The target is the high-potential iron-sulfur protein of Caballeronia mineralivorans.

Target sequence: MKPSRRHFILRTASLISACVPGANAFAETGSVSESDLTARLLSYRIDATSVDKAEHPKYVSGQVCANCRHYKGLAADRSGPCAIFLGEFVSANGWCSVYGKIER

Starting nanobody, numbered sequentially like the target: EVQLVESGGGVVQPGGSLRLSCAASGSISAERLSAWYRQAPGKQRELVALIVGIRDAASADSVKGRFTISRVNAKDTVYLQMNSLRPEDTALYYCYMLDYAYPDSPQYWGQGTLVTVSS

Co-folded model of the target and the binder:
């Protein structure tokens, strides 16, 4: 039996405002950061349009995680799990160097 | 049908070196991610080093400069060279491979090889 590890990191925080800009923005855990080791090695970008085409000749405009064979999220979601990142969430509009188009 | 078999673990003194090997028994595409993970008693499994394809390699910050992952082109063998070993490197080391040529991205895990660093 595999219990869900998302026993909710979703929190609301009451803040004395004006003390810390953006202090109420809780990041979703389990999301891939561009600074993570695997993400750096695979040149993962949260926004595919920021990919440097000179550094990545394989990149073609229109390639995004949402149409990648390794993306396992829903088409309408802004992020979803990616098999390359062991099920951690990638941006649906992102890209990485092992992109493979869906062929069906 | 693909099996990963690790070898090279053992007992070593602090400051010593070991080389772990991982051999795949079946065919895995050139489009693969290979990695070493480790798990110390009571701790979560952690990524130690990874290599994408043949030469794009990196090591986790905790072992950077001491551990190097590499791969032999003509064989499905991945190595982890471990230098300047410390007691905190004691763990069960797992070989991992992911074949991203396929939509299902098949994943393979070895059984693990034990590394013990003790004074």
């Amino acid at each position: 039996m595999k219990p869900s590890r998302r026993h909710f990191i979703l929190r609301t925080a009451s803040l004395i405002s004006a003390c810390v800009p953006g202090a109420n923005a809780f990041a979703e855990t389990g999301s891939v950061s561009e600074s993570d080791l695997t993400a750096r090695l695979l040149s993962y970008r949260i926004d595919a349009t920021s990919v440097d085409k000179a550094e990545h000749p394989k990149y073609v405009s229109g390639q995004v995680c949402a149409n990648c064979r390794h993306y396992k999220g829903l088409a309408a979601d802004r992020s979803g799990p990616c098999a390359i990142f062991l099920g951690e969430f990638v941006s649906a509009n992102g890209w990485c160097s092992v992109y493979g188009k869906i062929e069906r | 049908e693909v099996q990963l078999v690790e070898s090279g673990g053992g007992v070593v003194q602090p400051g010593g070196s070991l080389r772990l090997s991982c051999a795949a028994s079946g065919s895995i595409s050139a489009e693969r991610l290979s990695a070493w993970y480790r798990q110390a008693p009571g701790k979560q499994r952690e990524l130690v080093a990874l290599i994408v394809g043949i030469r794009d390699a990196a090591s986790a910050d905790s072992v950077k400069g001491r551990f190097t992952i590499s791969r032999v082109n003509a064989k499905d063998t991945v190595y982890l060279q471990m230098n300047s070993l410390r007691p905190e490197d004691t763990a069960l080391y797992y070989c991992y491979m992911l074949d991203y040529a396929y939509p299902d991205s098949p994943q393979y895990w070895g059984q693990g090889t034990l590394v013990t660093v003790s004074s």

All structures and binding effects described here were computed, and none was measured in a laboratory.

## Variant 1

Changing the binder's Ser105 to Phe, in CDR3, gave a poorer predicted binder than the starting design. The serine had formed a hydrogen bond with target His70. Phenylalanine cannot replace that bond and needs much more room, though the variant could not be placed reliably enough to show which mattered.

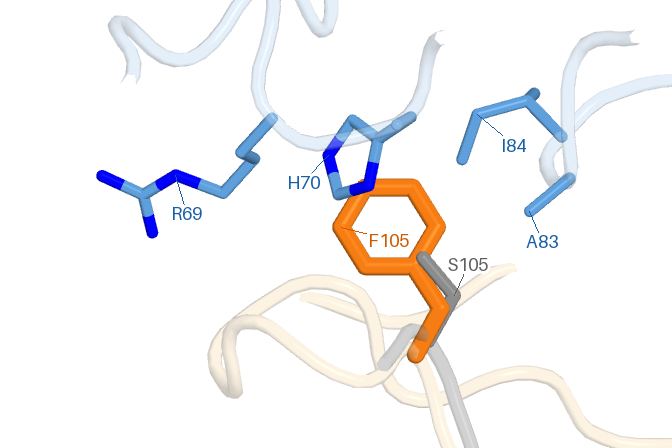
Ser105 to Phe overlaid on the earlier pose near target Arg69, His70, Ala83 and Ile84, with the old side chain gray, the new one orange and target residues blue. The close-ups each come from a single predicted structure, whose polar contacts are dashed; the description keeps to bonds found in a majority of the models.

## Variant 2

Tyr100 to Pro and Tyr102 to Gly, both in CDR3, were computed to be unfavorable. Tyr100 had rested against target Ile84 and Val98 while its backbone hydrogen-bonded to His70; Tyr102 only brushed the target. No dependable pose emerged. Proline lacks both the aromatic ring and a backbone NH, and glycine may have loosened the loop.

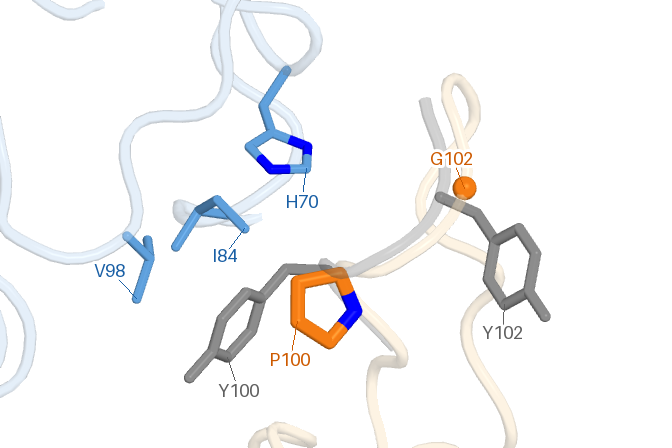
Tyr100 to Pro and Tyr102 to Gly on the earlier pose, with target His70, Ile84 and Val98.

## Variant 3

With Pro103 to Asp and Ser105 to Arg, predicted affinity was lower. The backbone of Pro103 had bonded to target Lys72, and Ser105 to His70. The new arrangement was uncertain, but a long, positive arginine may sit poorly near target Arg69 and Lys72.

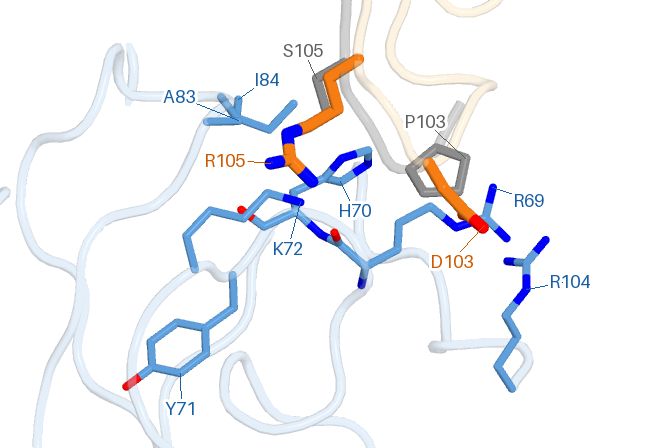
Pro103 to Asp and Ser105 to Arg on the earlier pose, near target Arg69, His70 and Lys72.

## Variant 4

Leu50 to Asn in CDR2, with Tyr100 to Lys, produced a large predicted loss. Leu50 had covered Leu37, Thr38 and Leu41 on a target helix, while Tyr100 covered target Ile84 and Val98. Putting polar groups against both largely hydrophobic patches probably explains why no convincing complex was found. The starting sequence remained the working design.

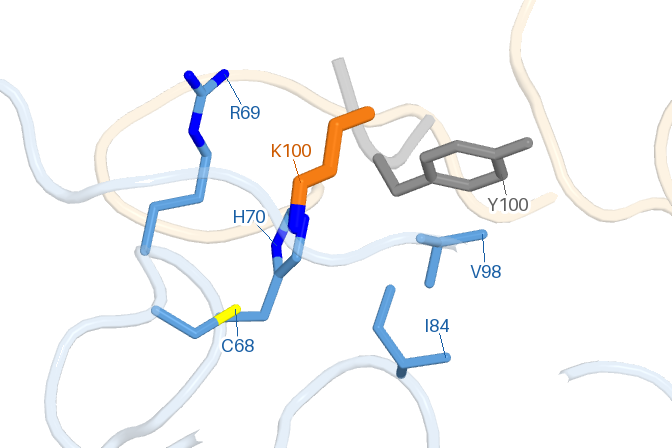
Tyr100 to Lys on the earlier pose, near target His70, Ile84 and Val98.

## Variant 5

Ala58 to Glu in CDR2 and Ser105 to Val together made a better predicted binder, which became the working design. Glu58 kept alanine's contact with target Leu37 and also reached Leu41. Val105 traded the hydrogen bond for nonpolar contact with target His70, Ala83 and Ile84. Either edit could have helped. Elsewhere, binder Leu33 met target Leu42, and binder Lys64 came near the similarly charged target Arg40.

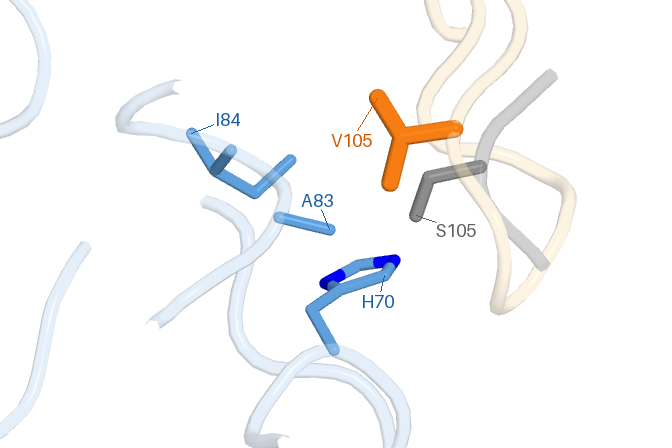
Ser105 to Val beside target His70, Ala83 and Ile84.

## Variant 6

The CDR2 pair Leu50 to Tyr and Val52 to Ile was predicted to bind far more weakly. The original residues had lain along the target helix, Leu50 against Leu37, Thr38 and Leu41, and Val52 against Leu41 and Leu42. The pose became unreliable, perhaps because the bulky ring or the isoleucine's shape fitted this surface poorly.

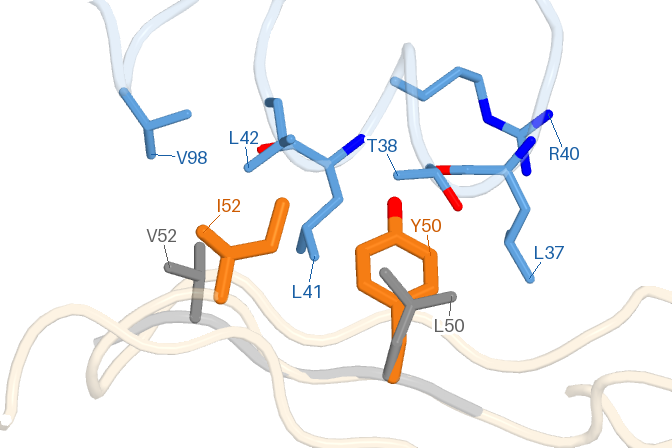
Leu50 to Tyr and Val52 to Ile on the earlier pose, near target Leu37, Thr38, Leu41 and Leu42.

## Variant 7

Val52 to Leu and Asp56 to Lys, also in CDR2, brought a predicted gain and were carried forward. Leu52 retained target Leu41 and Leu42 and extended to Val98. Where Asp56 had only grazed target Leu41, Lys56 lay along it and hydrogen-bonded to its backbone and to Ser43. Both side chains apparently profited from extra length, although their contributions could not be separated.

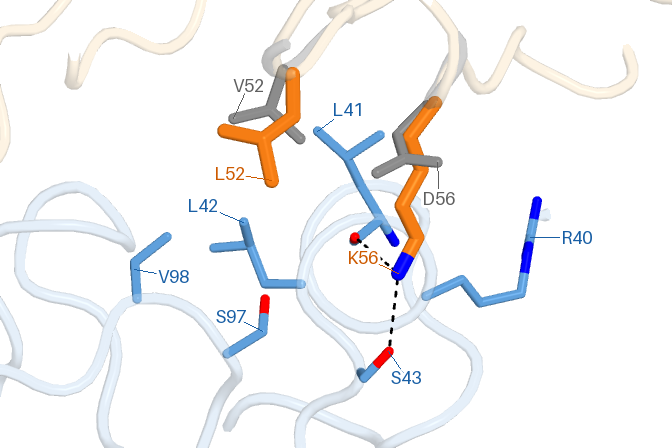
Val52 to Leu and Asp56 to Lys near target Leu41, Leu42, Ser43 and Val98, with the old binder overlaid on the new pose.

## Variant 8

Tyr96 to Asn and Tyr102 to Arg, in CDR3, left predicted affinity about the same and were not kept. Asn96 gave up a by now marginal contact with target Leu86, and Arg102 skimmed His70 as tyrosine had. Other changes may have canceled: binder Asp61 replaced Glu58 in a salt bridge with target Arg40, and binder Leu98 reached Leu86 while Leu33 left the helix.

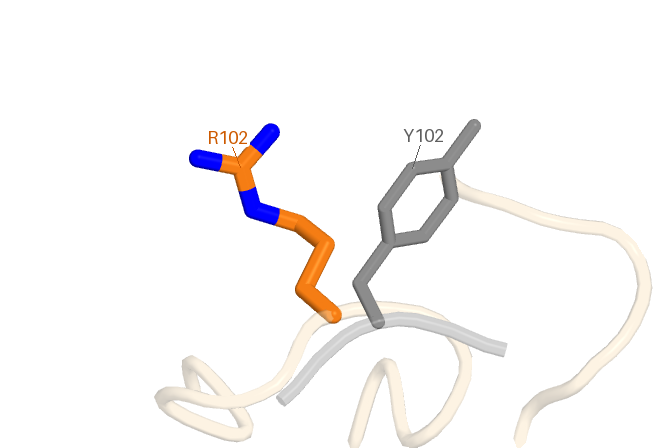
Tyr102 to Arg, with no target residue near enough to be drawn.

## Variant 9

Ile51 to Thr, in CDR2, was computed to be neutral and was set aside. Both side chains had only a glancing contact with target Leu41, so the added polarity probably had little to disturb.

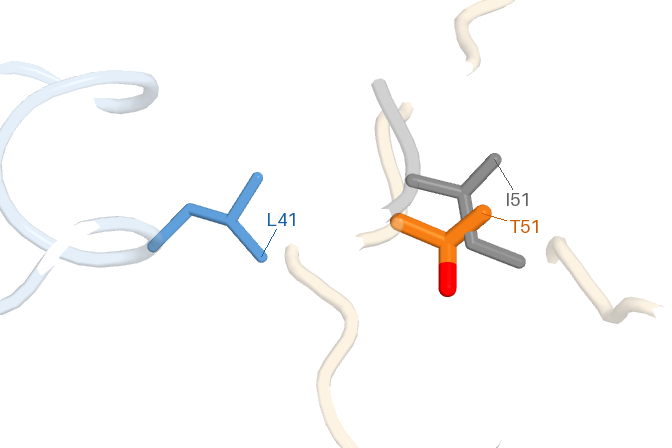
Ile51 to Thr near target Leu41.

## Variant 10

Predicted affinity was much lower with Leu52 to Pro and Lys56 to Tyr. These edits removed the leucine that spanned target Leu41, Leu42 and Val98 and the lysine that bonded to Leu41 and Ser43. No trustworthy pose remained. Proline may have distorted CDR2, and tyrosine is a poor stand-in for a flexible chain tipped with an amine.

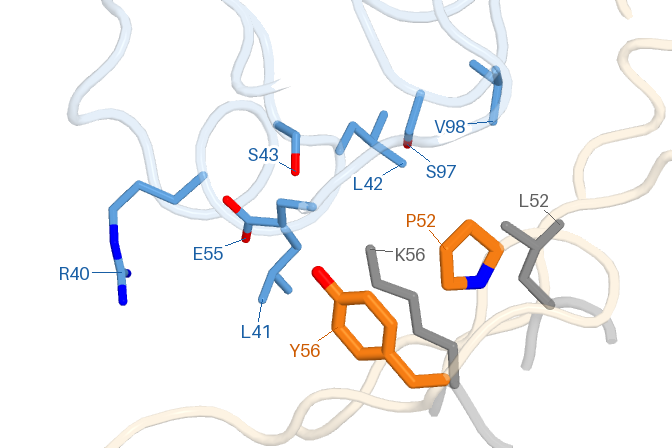
Leu52 to Pro and Lys56 to Tyr near target Leu41, Leu42, Ser43 and Val98.

## Variant 11

Tyr96 to Phe with Val105 to Gln made no appreciable predicted difference, and the working design stayed. Phe96 met target Leu86 more fully. Gln105 hydrogen-bonded to target His70 and Lys72 but lost Ile84. Binder Tyr100 also lost its backbone bond to His70, and Leu33 left the helix, so the new bonds seem merely to have replaced other contacts.

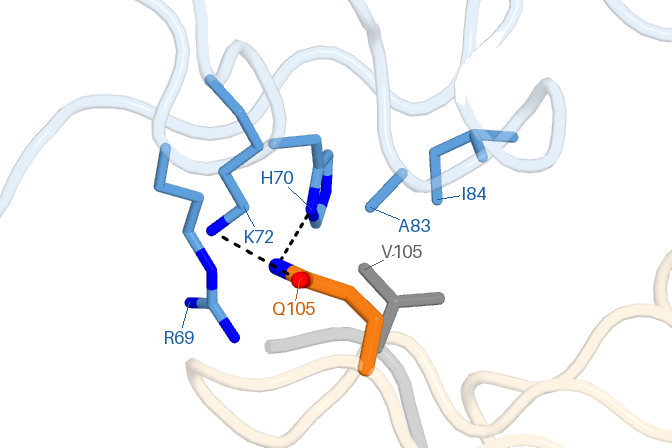
Val105 to Gln among target Arg69, His70, Lys72, Ala83 and Ile84.

## Variant 12

With Tyr96 to Leu alone, the nanobody was predicted to bind more tightly, and this became the working design. The pose shifted so that binder Leu96, Leu98 and Gln107 all pressed against target Leu86, though Leu33 lost Leu42. Phenylalanine had also reached Leu86 in a neutral pair, so the advantage may lie in how the smaller leucine let its neighbors settle.

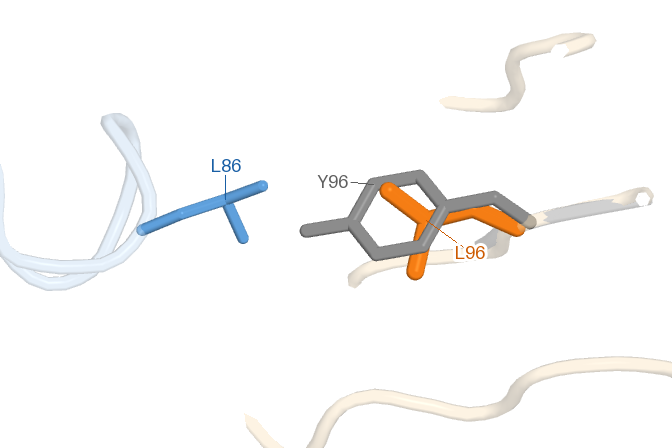
Tyr96 to Leu beside target Leu86, with the old binder overlaid on the new pose.

## Variant 13

Pro103 to Ala left predicted binding essentially unchanged and was not adopted. Alanine preserved both the contact with target Arg69 and the backbone bond to Lys72, suggesting that the proline ring was dispensable. The distant salt bridge between binder Glu58 and target Arg40 disappeared without evident cost.

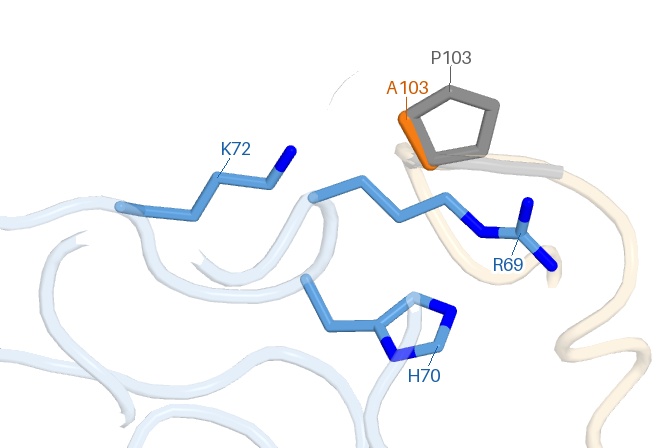
Pro103 to Ala near target Arg69, His70 and Lys72.

## Variant 14

Leu33 to Ile, in CDR1, was computed to be favorable and entered the working design. Leucine had been only loosely in touch with target Thr38 and Leu41, whereas isoleucine settled against Leu42, probably because it branches closer to the backbone. Binder Glu58 also moved against target Arg40 and binder Asp104 formed a salt bridge with Lys72, while binder Leu98 lost Ile84.

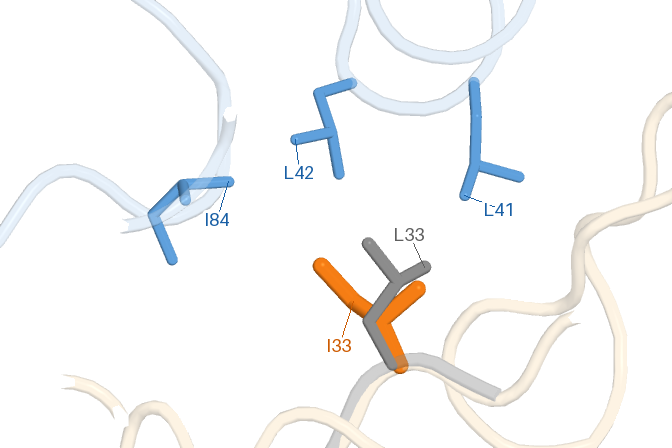
Leu33 to Ile near target Leu41, Leu42 and Ile84, with the old binder overlaid on the new pose.

## Variant 15

Ala101 to Leu and Tyr102 to Lys yielded a poorer predicted binder. Neither new residue held a lasting contact, and the backbone bond from position 101 to target Arg69 vanished. So did those from binder Tyr100 to His70 and from Pro103 to Lys72. Since arginine at 102 had been tolerated in a pair, the larger side chain at 101 is the likelier, though unproven, cause.

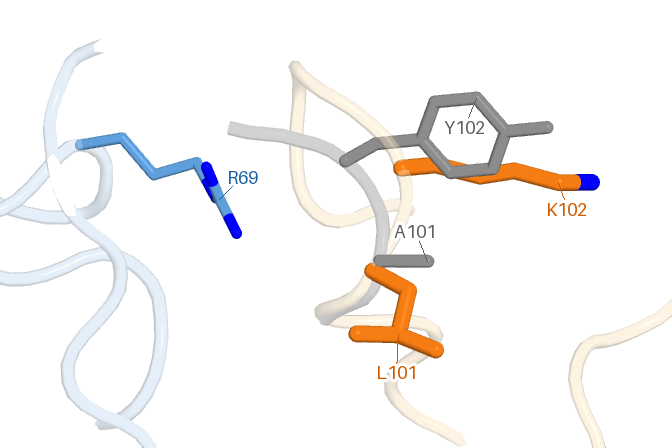
Ala101 to Leu and Tyr102 to Lys near target Arg69.

## Variant 16

Ile51 to Leu gave neither a predicted gain nor a loss, and isoleucine stayed. The position remained on the fringe of target Leu41, although binder Leu52 slipped off target Val98. As with threonine, this side chain seemed to matter little.

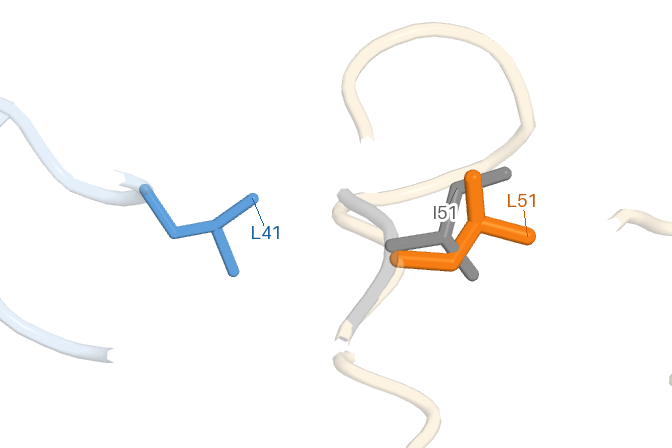
Ile51 to Leu near target Leu41.

## Variant 17

Changing the binder's Leu98 to Phe, in CDR3, lowered predicted affinity. The ring still contacted target Leu86, but binder Leu52 lost target Leu42. The extra bulk may have disturbed the seating of CDR2 without adding a new partner.

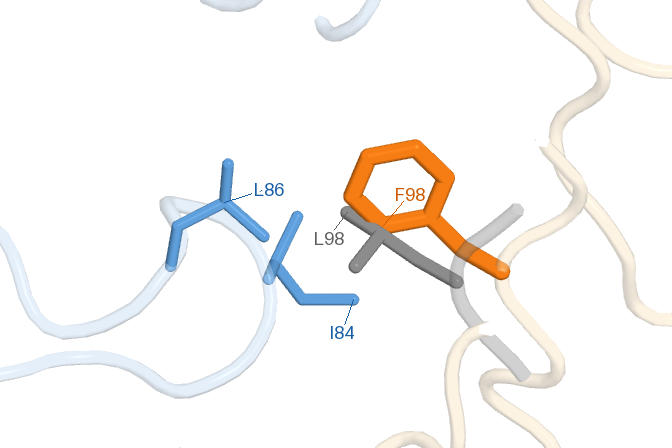
Leu98 to Phe near target Ile84 and Leu86.

## Variant 18

Glu58 to Gln with Tyr102 to Asp resulted in a predicted loss. Gln58 kept target Leu37 and Leu41 but lost Arg40, salt bridge included, while position 102 remained peripheral. Removing the negative charge at 58 is a plausible cause, but the bridge had lapsed in neutral variants too, and Asp102 could have contributed.

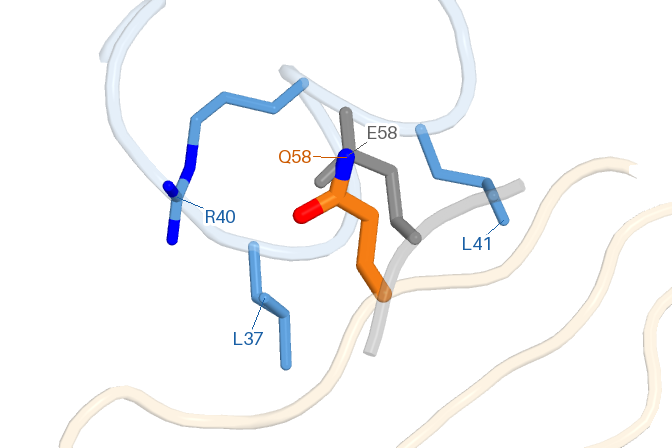
Glu58 to Gln beside target Leu37, Arg40 and Leu41.

## Variant 19

Val105 to Tyr was predicted to bind more weakly. Tyrosine hydrogen-bonded to target His70 and the Arg69 backbone, and binder Glu31 gained a salt bridge with Arg69. However, position 105 left target Ile84, and binder Tyr100 and Ala101 lost their backbone bonds. The ring appeared to displace the loop, in keeping with the earlier result for phenylalanine.

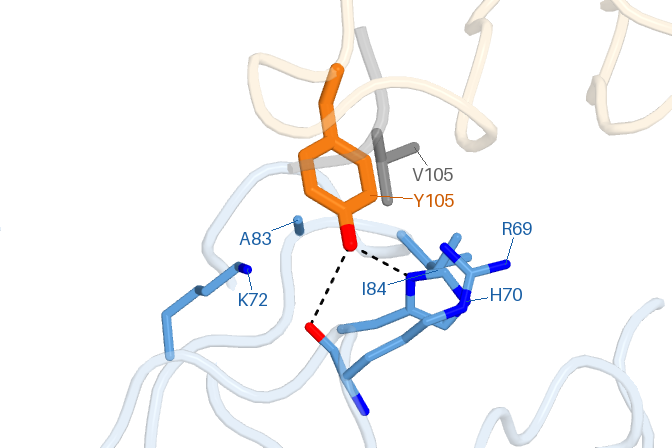
Val105 to Tyr among target Arg69, His70, Lys72, Ala83 and Ile84.

## The final design and the target's preferences

The best design was variant 14, a far better predicted binder than the start, with a confidently modelled interface. It carried Leu33 to Ile, Val52 to Leu, Asp56 to Lys, Ala58 to Glu, Tyr96 to Leu and Ser105 to Val.

Final sequence: EVQLVESGGGVVQPGGSLRLSCAASGSISAERISAWYRQAPGKQRELVALILGIRKAESADSVKGRFTISRVNAKDTVYLQMNSLRPEDTALYYCLMLDYAYPDVPQYWGQGTLVTVSS

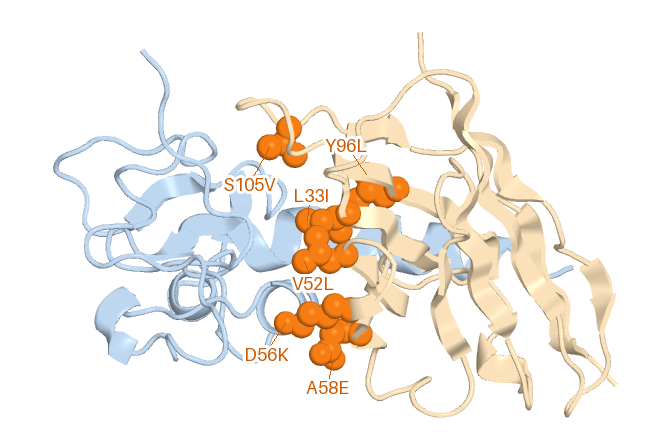
The final complex, with the target pale blue, the binder pale orange and side chains that differ from the start as orange spheres.

Along the target helix bearing Leu37, Leu41 and Leu42, the predictions favored medium aliphatic side chains: binder Ile33, Leu47, Leu50 and Leu52. They favored long, charged residues at the rim, with binder Lys56 reaching target Ser43 and the Leu41 backbone, and binder Glu58 and Asp61 facing Arg40. Target Leu86 was best served by leucines at binder positions 96 and 98.

Against target Arg69, His70 and Lys72, the predictions favored keeping the backbone hydrogen bonds of binder Tyr100, Ala101 and Pro103, alongside the salt bridge from Asp104. Tyr100 also covered target Ile84 and Val98, and a compact Val105 fitted against His70, Ala83 and Ile84. Binder position 51 tolerated change, as did alanine at 103.

The predictions argued against aromatic rings at binder positions 98 and 105. Less certainly, because the edits came in pairs, they argued against replacing Leu50 or Tyr100, putting proline at 52, or enlarging Ala101. New side-chain hydrogen bonds brought no predicted gain when they cost CDR3 its backbone bonds to the target.